# A minibinder against CcmA, edit by edit

The target is CcmA, the ATP-binding protein of the heme ABC exporter. Its site consists largely of loops, flanked by helices and strands, and mixes aromatic and aliphatic side chains with charged ones.

Target sequence: MLTRLDIKALSLSRGERRLFNGLSFCLSAGEAAALTGANGAGKTSLLRAVAGFIRPDAGTIVFHGPEGVMEAETARRSALHLLGHHEGLKPQRTARQELGFQIEWLGGSAEAMDAAVARLKLAPLLDLETRKLSAGQRRRLSLARLVAAPRALWLLDEPLAPLDEVWRSVAAELMAEHLAGGGMVLAAVHDPLPVAARSLDLGGVR

Starting minibinder, 74 residues: VKVWVMQLDDLIIIEIIDPETGKQIQYSIDLFDDDEEERKEIIKELEDIVDKLDEGEDEAIEELEEVVERVKNK

A model of the two together, with the target as the first chain:
Amino acid sequence: MLTRLDIKALSLSRGERRLFNGLSFCLSAGEAAALTGANGAGKTSLLRAVAGFIRPDAGTIVFHGPEGVMEAETARRSALHLLGHHEGLKPQRTARQELGFQIEWLGGSAEAMDAAVARLKLAPLLDLETRKLSAGQRRRLSLARLVAAPRALWLLDEPLAPLDEVWRSVAAELMAEHLAGGGMVLAAVHDPLPVAARSLDLGGVR
Amino acid sequence: VKVWVMQLDDLIIIEIIDPETGKQIQYSIDLFDDDEEERKEIIKELEDIVDKLDEGEDEAIEELEEVVERVKNK
């Protein structure tokens, strides 16, 4: 079980443009951090680097479990959720098919899927093709995935943007429950997170 | 094969899982710097390929690798 994310002197670029240089911070069990800064400051790129999709120019990303440093590939496969703002290229699959596949792939159970479906009121949507869902409805599917397949570290890219106030309140509850259980949240946001969080302004790290 | 697809802004991640071995192969398609029209065409191409793979047409892996190579060489 992942208990801490440790980032030391991290530098990232996109193409030839330096996004930030020398970023250090630590995120421990029960903590949330909000990544702020202008578009293009590197918020999504930081999430990509933590998830292992891009290599930093310099610095380290270290994952800690109860018994010490975890191998990064193992941590990334077993301890992370990554929530992007587009949920894939399978428009003909039903919400049931995609959610079920995703939860099984991530190690969740049928019982946990049923509970998440109930919590997020997804039953009327399950037999619809994903192309027929609104952006907010697709985000509710993603939230179900987060809770049905428990992972310690949530990497969230603009998680509330497509949601109305009712579902933003539900997402806030889910984040609070995750943190209370010793989980961690690292989120790229324009608006403040609805939970207590440190602010990491990437525009101030050069 | 089984296919997981994730999109983070301009980055598309496709993971292909061999159900017999449990081995997975990850492909990254970065559409950074592509114009909007070209981006839409590549996304449409990828949707077709992913659909074929989900239906068990495993030879579509070659089509995926061709798209990955094409985007990488721009």
């Amino acid at each position: 079980m992942l208990t801490r994310l440790d980032i030391k002197a991290l530098s990232l670029s996109r193409g030839e443009r330096r996004l930030f240089n020398g970023l250090s911070f630590c995120l421990s069990a029960g903590e949330a951090a909000a990544l702020t800064g202008a578009n293009g400051a590197g918020k999504t790129s930081l999430l990509r680097a933590v998830a292992g999709f891009i290599r930093p120019d310099a610095g380290t990303i270290v994952f800690h479990g109860p018994e010490g440093v975890m191998e990064a590939e193992t941590a990334r496969r077993s301890a992370l959720h990554l929530l992007g703002h587009h949920e894939g290229l399978k428009p003909q699959r039903t919400a049931r098919q995609e959610l079920g596949f995703q939860i099984e792939w991530l190690g969740g159970s049928a019982e946990a899927m049923d509970a998440a479906v109930a919590r997020l009121k997804l039953a009327p949507l399950l037999d619809l093709e994903t192309r027929k869902l609104s952006a907010g409805q697709r985000r509710r599917l993603s939230l179900a995935r987060l809770v049905a397949a428990p992972r310690a570290l949530w990497l969230l890219d603009e998680p509330l943007a497509p949601l109305d106030e009712v579902w933003r309140s539900v997402a806030a509850e889910l984040m609070a429950e995750h943190l209370a259980g010793g989980g961690m949240v690292l989120a790229a946001v324009h608006d403040p997170l609805p939970v207590a969080a440190r602010s990491l302004d990437l525009g101030g790290v050069r | 094969v089984k296919v997981w697809v994730m999109q983070l802004d301009d980055l598309i991640i496709i993971e292909i899982i061999d159900p017999e071995t449990g081995k997975q192969i990850q492909y990254s398609i970065d559409l950074f710097d592509d114009d909007e029209e070209e981006r839409k065409e590549i996304i449409k191409e990828l949707e077709d390929i992913v659909d074929k793979l989900d239906e068990g047409e495993d030879e579509a892996i070659e089509e995926l690798e061709e798209v990955v190579e094409r985007v990488k060489n721009k």

At the outset, the binder's first strand runs from target F101 and W105, past the target's H86 to P91 loop, to target F53 and R48. Its other strands add contacts, while its first helix lies against target L89 and K90. All structures and binding effects here are computed, and none is measured.

## The helix and the aromatic patch

Trial 1 is E47M, and the computed result is weaker binding. In the binder's first helix, E47 rests against target L89 and P91, whereas methionine only grazes P91. Binder V5 and I12 also lose L89, so the more hydrophobic residue seems to unsettle the fit around this loop.

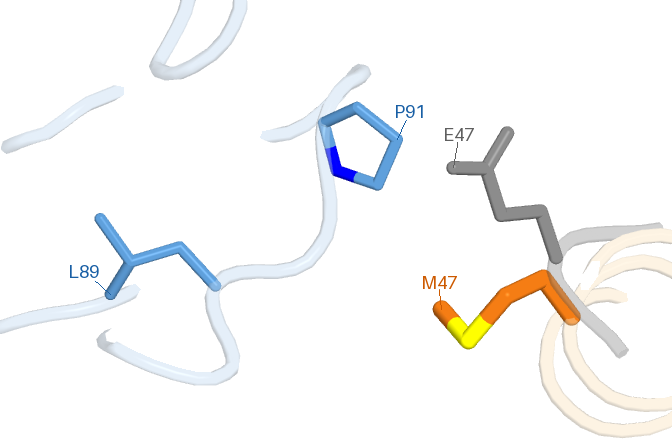
E47M beside target L89 and P91, with the old side chain gray, the new one orange and target residues blue. In every panel, a dashed line is a polar contact in that particular model; the text goes by what most predictions agree on, which may be fewer bonds.

For trial 2, W4L+D9A+L46Y, the prediction is much looser binding. In the starting binder, W4 on the first strand nestles among target F101, Q102, W105, L106 and R145, loop residue D9 brushes target R48 and H85, and helical L46 meets target L89. The variant cannot be placed reliably, so there are no new contacts to explain the loss.

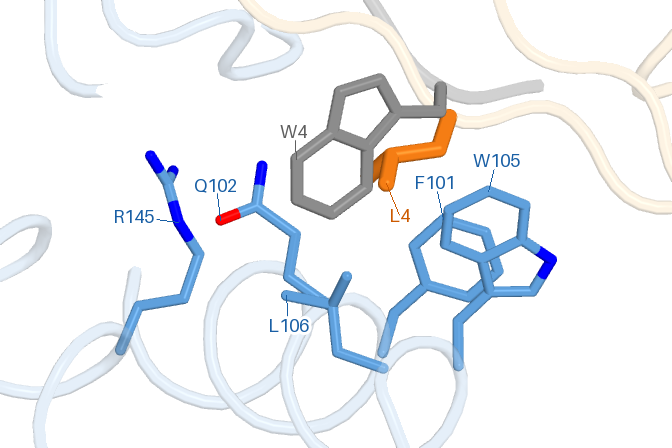
W4L with target F101, Q102, W105, L106 and R145.

In trial 3, the model suggests that E15F raises affinity. Glutamate on the binder's second strand scarcely reaches target W105, but phenylalanine packs against it, and an aromatic ring is plausibly a better neighbour for the indole than a carboxylate. Nearby, binder K2 gains a salt bridge to target E104, and the backbone hydrogen bond of binder V3 moves from target K90 to R93. This becomes the running best.

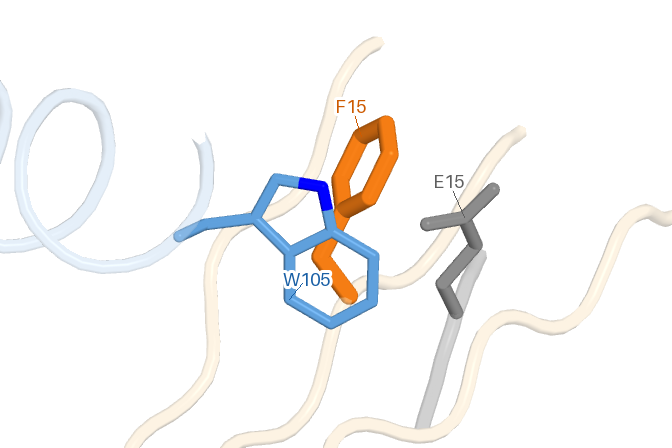
E15F with target W105.

Trial 4 is K2W+W4R+D33Q, which, judged against the running best, diminishes predicted binding. Tryptophan at binder position 2 gives up the salt bridge to target E104, and position 33 loses a marginal contact with target G15. Binder R4 keeps target F101 and pairs with E98, but leaves W105 and sits close to the positive R93. Repulsion may contribute, though the edits cannot be separated.

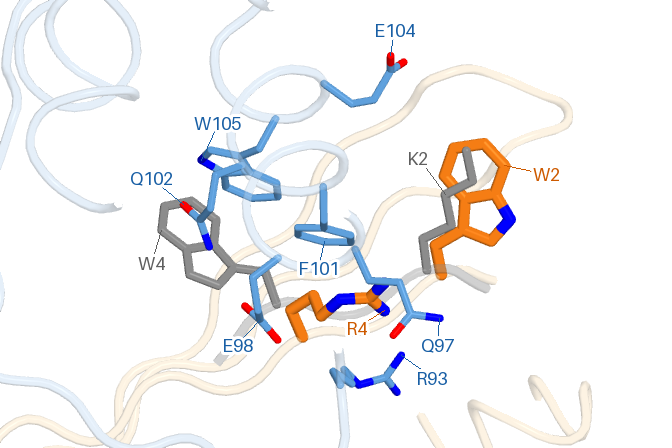
W4R and K2W among target R93, E98, F101, E104 and W105.

Trial 5, V3W+W4T: essentially no change in predicted binding. Binder T4 keeps target F101 and hydrogen-bonds to E98, while binder W3 retains the backbone bond to target R93 and reaches P91. These contacts may offset the lost tryptophan packing and the binder helix's weakened hold on target K90. The running best stays.

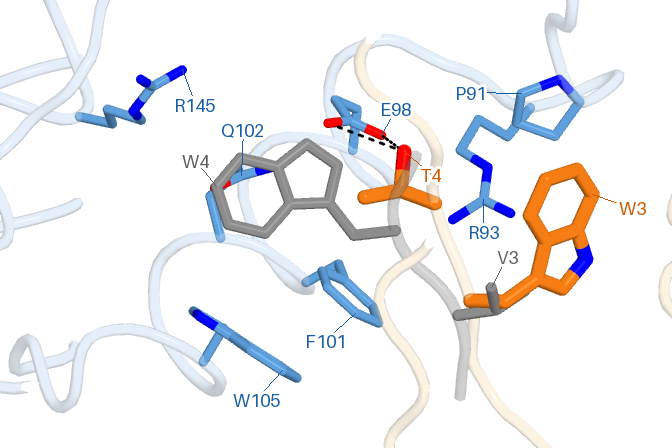
W4T and V3W near target P91, R93, E98, F101 and W105.

## The hairpin turn and its flanking strands

After trial 6, D9N+L11S+F32M, the binder is expected to lose affinity. In its turn, N9 trades a hydrogen bond to target H86 for contact with T44. On its second strand, S11 hydrogen-bonds to target R48 but gives up leucine's packing against R48 and F53. Binder loop residue M32 keeps target R14 without G15, and binder L8 loses its backbone bond to R48. The new contacts apparently fail to repay the old.

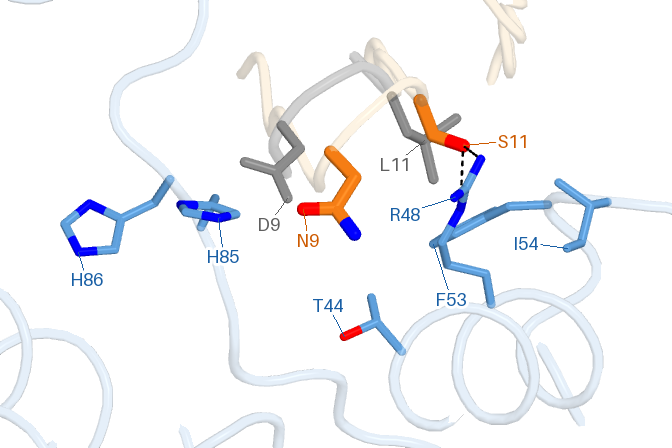
L11S and D9N with target T44, R48, F53 and H86.

Trial 7, V3D+D9Y+D30Q, is computed to bind far more weakly. The original binder residues all make polar contacts: V3 through its backbone to target R93, D9 to target H86, and third-strand D30 to target R14. With no dependable placement for the variant, the cause remains open.

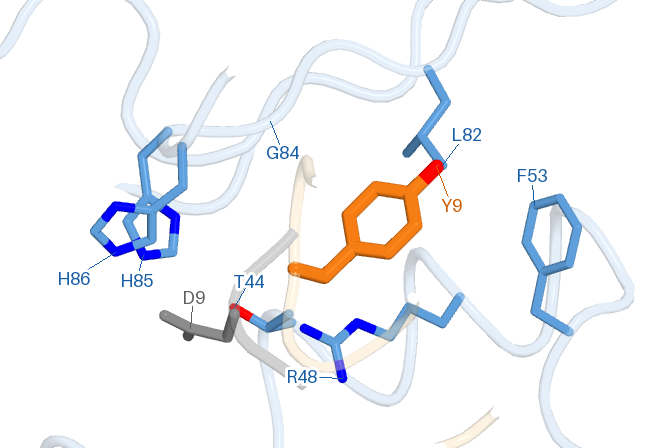
D9Y laid onto the earlier design's pose, near target T44, R48, H85 and H86.

As for trial 8, V3P+Q7N+I13V, the design is predicted to bind more tightly. On the binder's first strand, Q7 only skims the target loop, while the shorter asparagine settles against H86 and L89, and binder V5 gains target G88. Second-strand V13 keeps target F53, and binder P3 loses the backbone bond to target R93. A closer fit along the loop is a reasonable inference, but no edit is isolated. All three are carried forward.

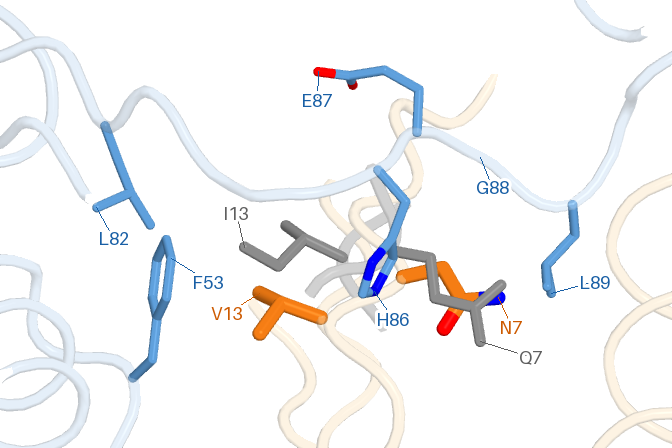
Q7N and I13V with target F53, L82, H86 and L89.

## Along the strands and the central target loop

In trial 9, modelling suggests that N7T+V50Q+D51E leaves affinity far lower. Binder T7 loses target H86 and L89 and only grazes G88. In the binder helix, Q50 hardly meets target K90, and the salt bridges to that lysine from positions 51 and 54 disappear. Strand and helix loosen together, so either could be responsible.

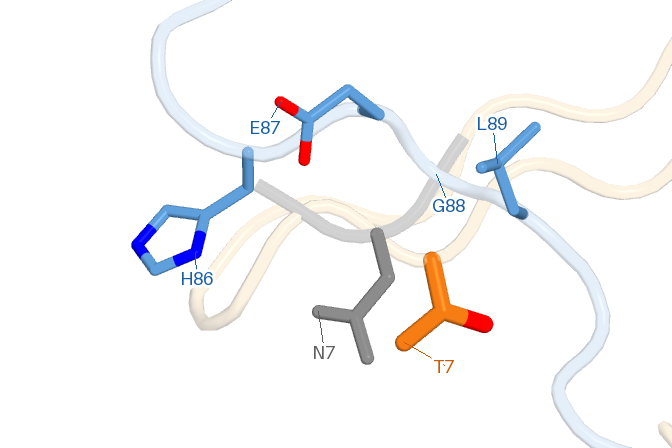
N7T beside target H86, E87, G88 and L89.

Trial 10 is L11Y, and against the running best its predicted binding is diminished. Binder L11 lies against target R48. Tyrosine leaves that arginine to pack with target F53 and I54 and hydrogen-bond to the F53 backbone. Serine also gave up packing against R48, which suggests that leucine's aliphatic contact is worth more here than a new hydrogen bond.

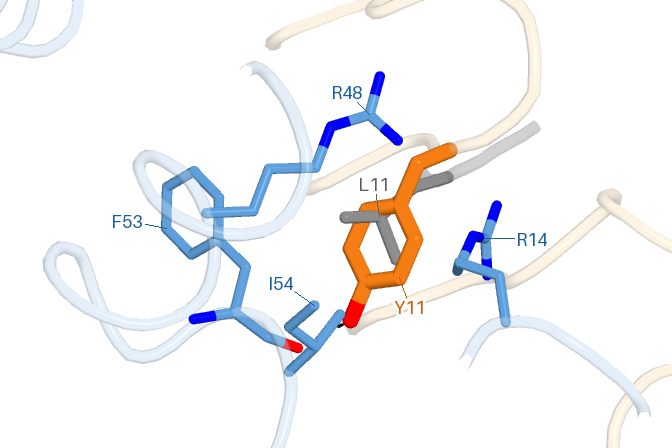
L11Y with target R14, R48, F53 and I54.

Trial 11, I17K: a worse binder in the prediction. On the binder's second strand, I17 lies against target W105, whereas lysine merely brushes target E104 without forming a salt bridge. Binder Q26 also loses target F53. The likely cost is giving up nonpolar cover of the indole for an unpaired charge.

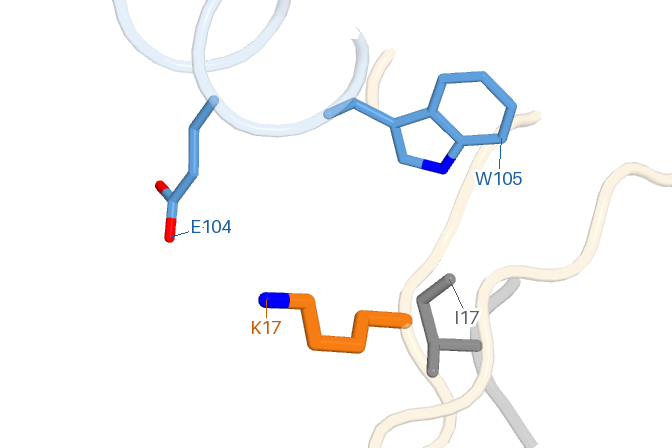
I17K near target E104 and W105.

After V5K in trial 12, a large loss of affinity is expected. Binder V5, on the first strand, fits against target G88 and L89 and makes a backbone-to-backbone hydrogen bond with G88. Lysine keeps only a faint contact with G88, and binder E47 loses L89 too. Valine favors strand geometry and suits a leucine neighbour, so a long charged side chain probably disrupts both pairing and packing.

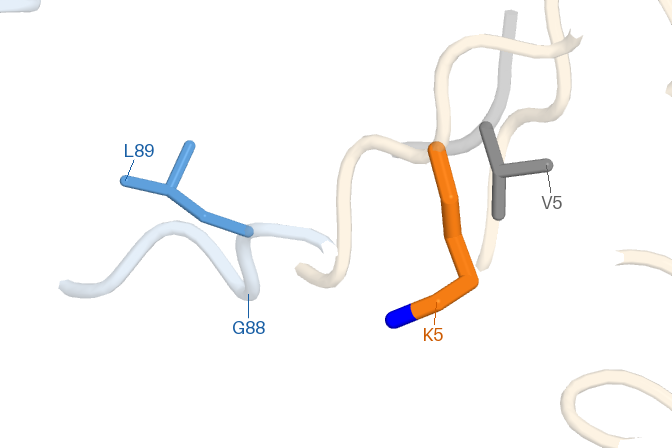
V5K with target G88 and L89.

## The first strand and the helix edge

For trial 13, W4L+D51Y, the computation gives tighter binding. Binder L4 retains target F101, Q102 and W105 while releasing L106 and R145. Binder Y51 gives up the salt bridge to target K90 and finds no lasting partner. Meanwhile, binder P3 gains a backbone hydrogen bond to K90, and binder L8 regains target L82.

A smaller residue at position 4 may let the strand seat better, although neither edit is tested alone. Both are kept. W4L also appeared in trial 2, so that loss probably reflects its companion edits or the earlier background.

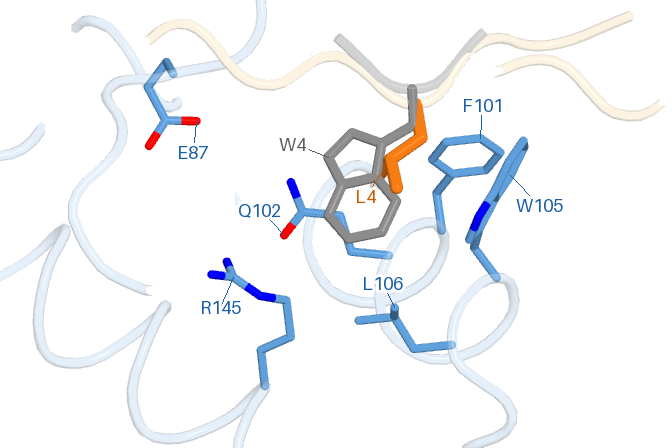
W4L among target E87, F101, Q102, W105, L106 and R145.

With N7Q+I17V+I43M in trial 14, predicted binding is much looser. Binder V17 still meets target W105, and helical M43 gains firmer contact with target L89. Binder Q7, however, shifts to target E87 and loses asparagine's backbone pairing with H86, while binder V5 loses its packing against target G88. This mirrors trial 8 and points toward position 7, without isolating it.

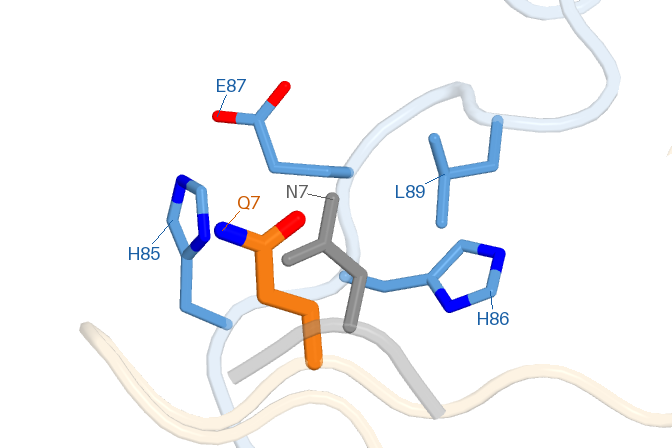
N7Q beside target H85, H86, E87 and L89.

In trial 15, the model suggests that Y51E leaves affinity about where it was. Neither side chain at this binder helix position holds a steady target contact, which hints that tyrosine itself contributed little in trial 13. The running best keeps Y51.

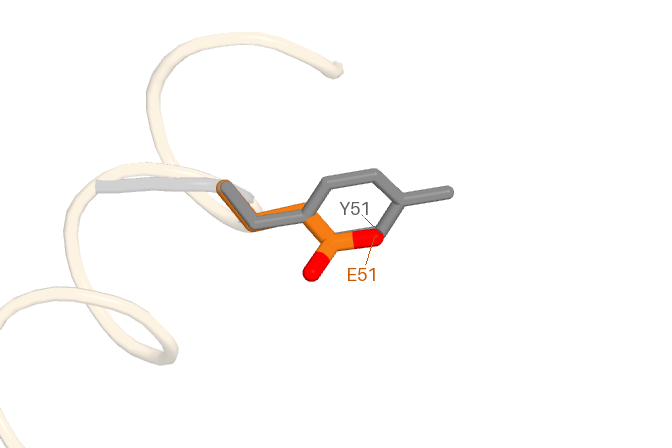
Y51E, with no target residue close enough to be drawn.

## The whole interface

The overall best is the design from trial 13, carrying V3P+W4L+Q7N+I13V+E15F+D51Y. It is predicted to bind far better than the start, and its interface is modelled with confidence.

Final sequence: VKPLVMNLDDLIVIFIIDPETGKQIQYSIDLFDDDEEERKEIIKELEDIVYKLDEGEDEAIEELEEVVERVKNK

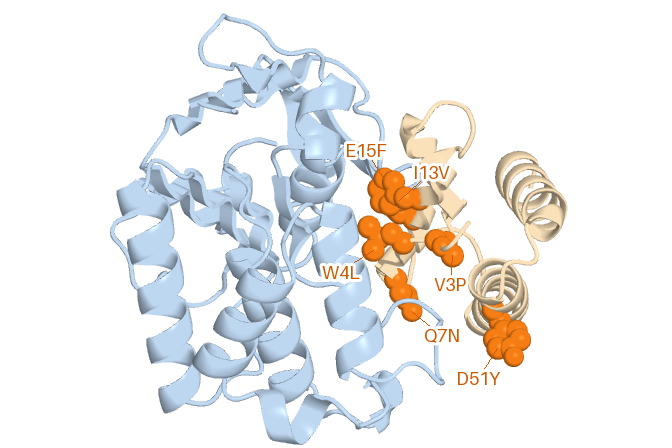
The final complex, with the target pale blue, the binder pale orange and side chains that differ from the start as orange spheres.

The predictions favor a first strand lying close along target H86 to L89, with valine at binder position 5 and, on the evidence of combined edits, asparagine at 7. Around target F101 and W105 they favor nonpolar cover from binder L4, F15 and I17, though position 4 need not be large.

Near target R48 and F53, the favored design has aliphatic L8, L11 and V13. Its D9 hydrogen-bonds to target H86, D10 pairs with target R14 and R48, and D30 with R14. On its helix, E47 meets target L89 and P91, and V50 and D54 hold target K90, while position 51 accepts either tyrosine or glutamate.

The predictions argue against lysine at binder position 5 or 17, tyrosine at 11 and methionine at 47. Replacing N7 or D9 also looks risky, although those edits only ever appear alongside others.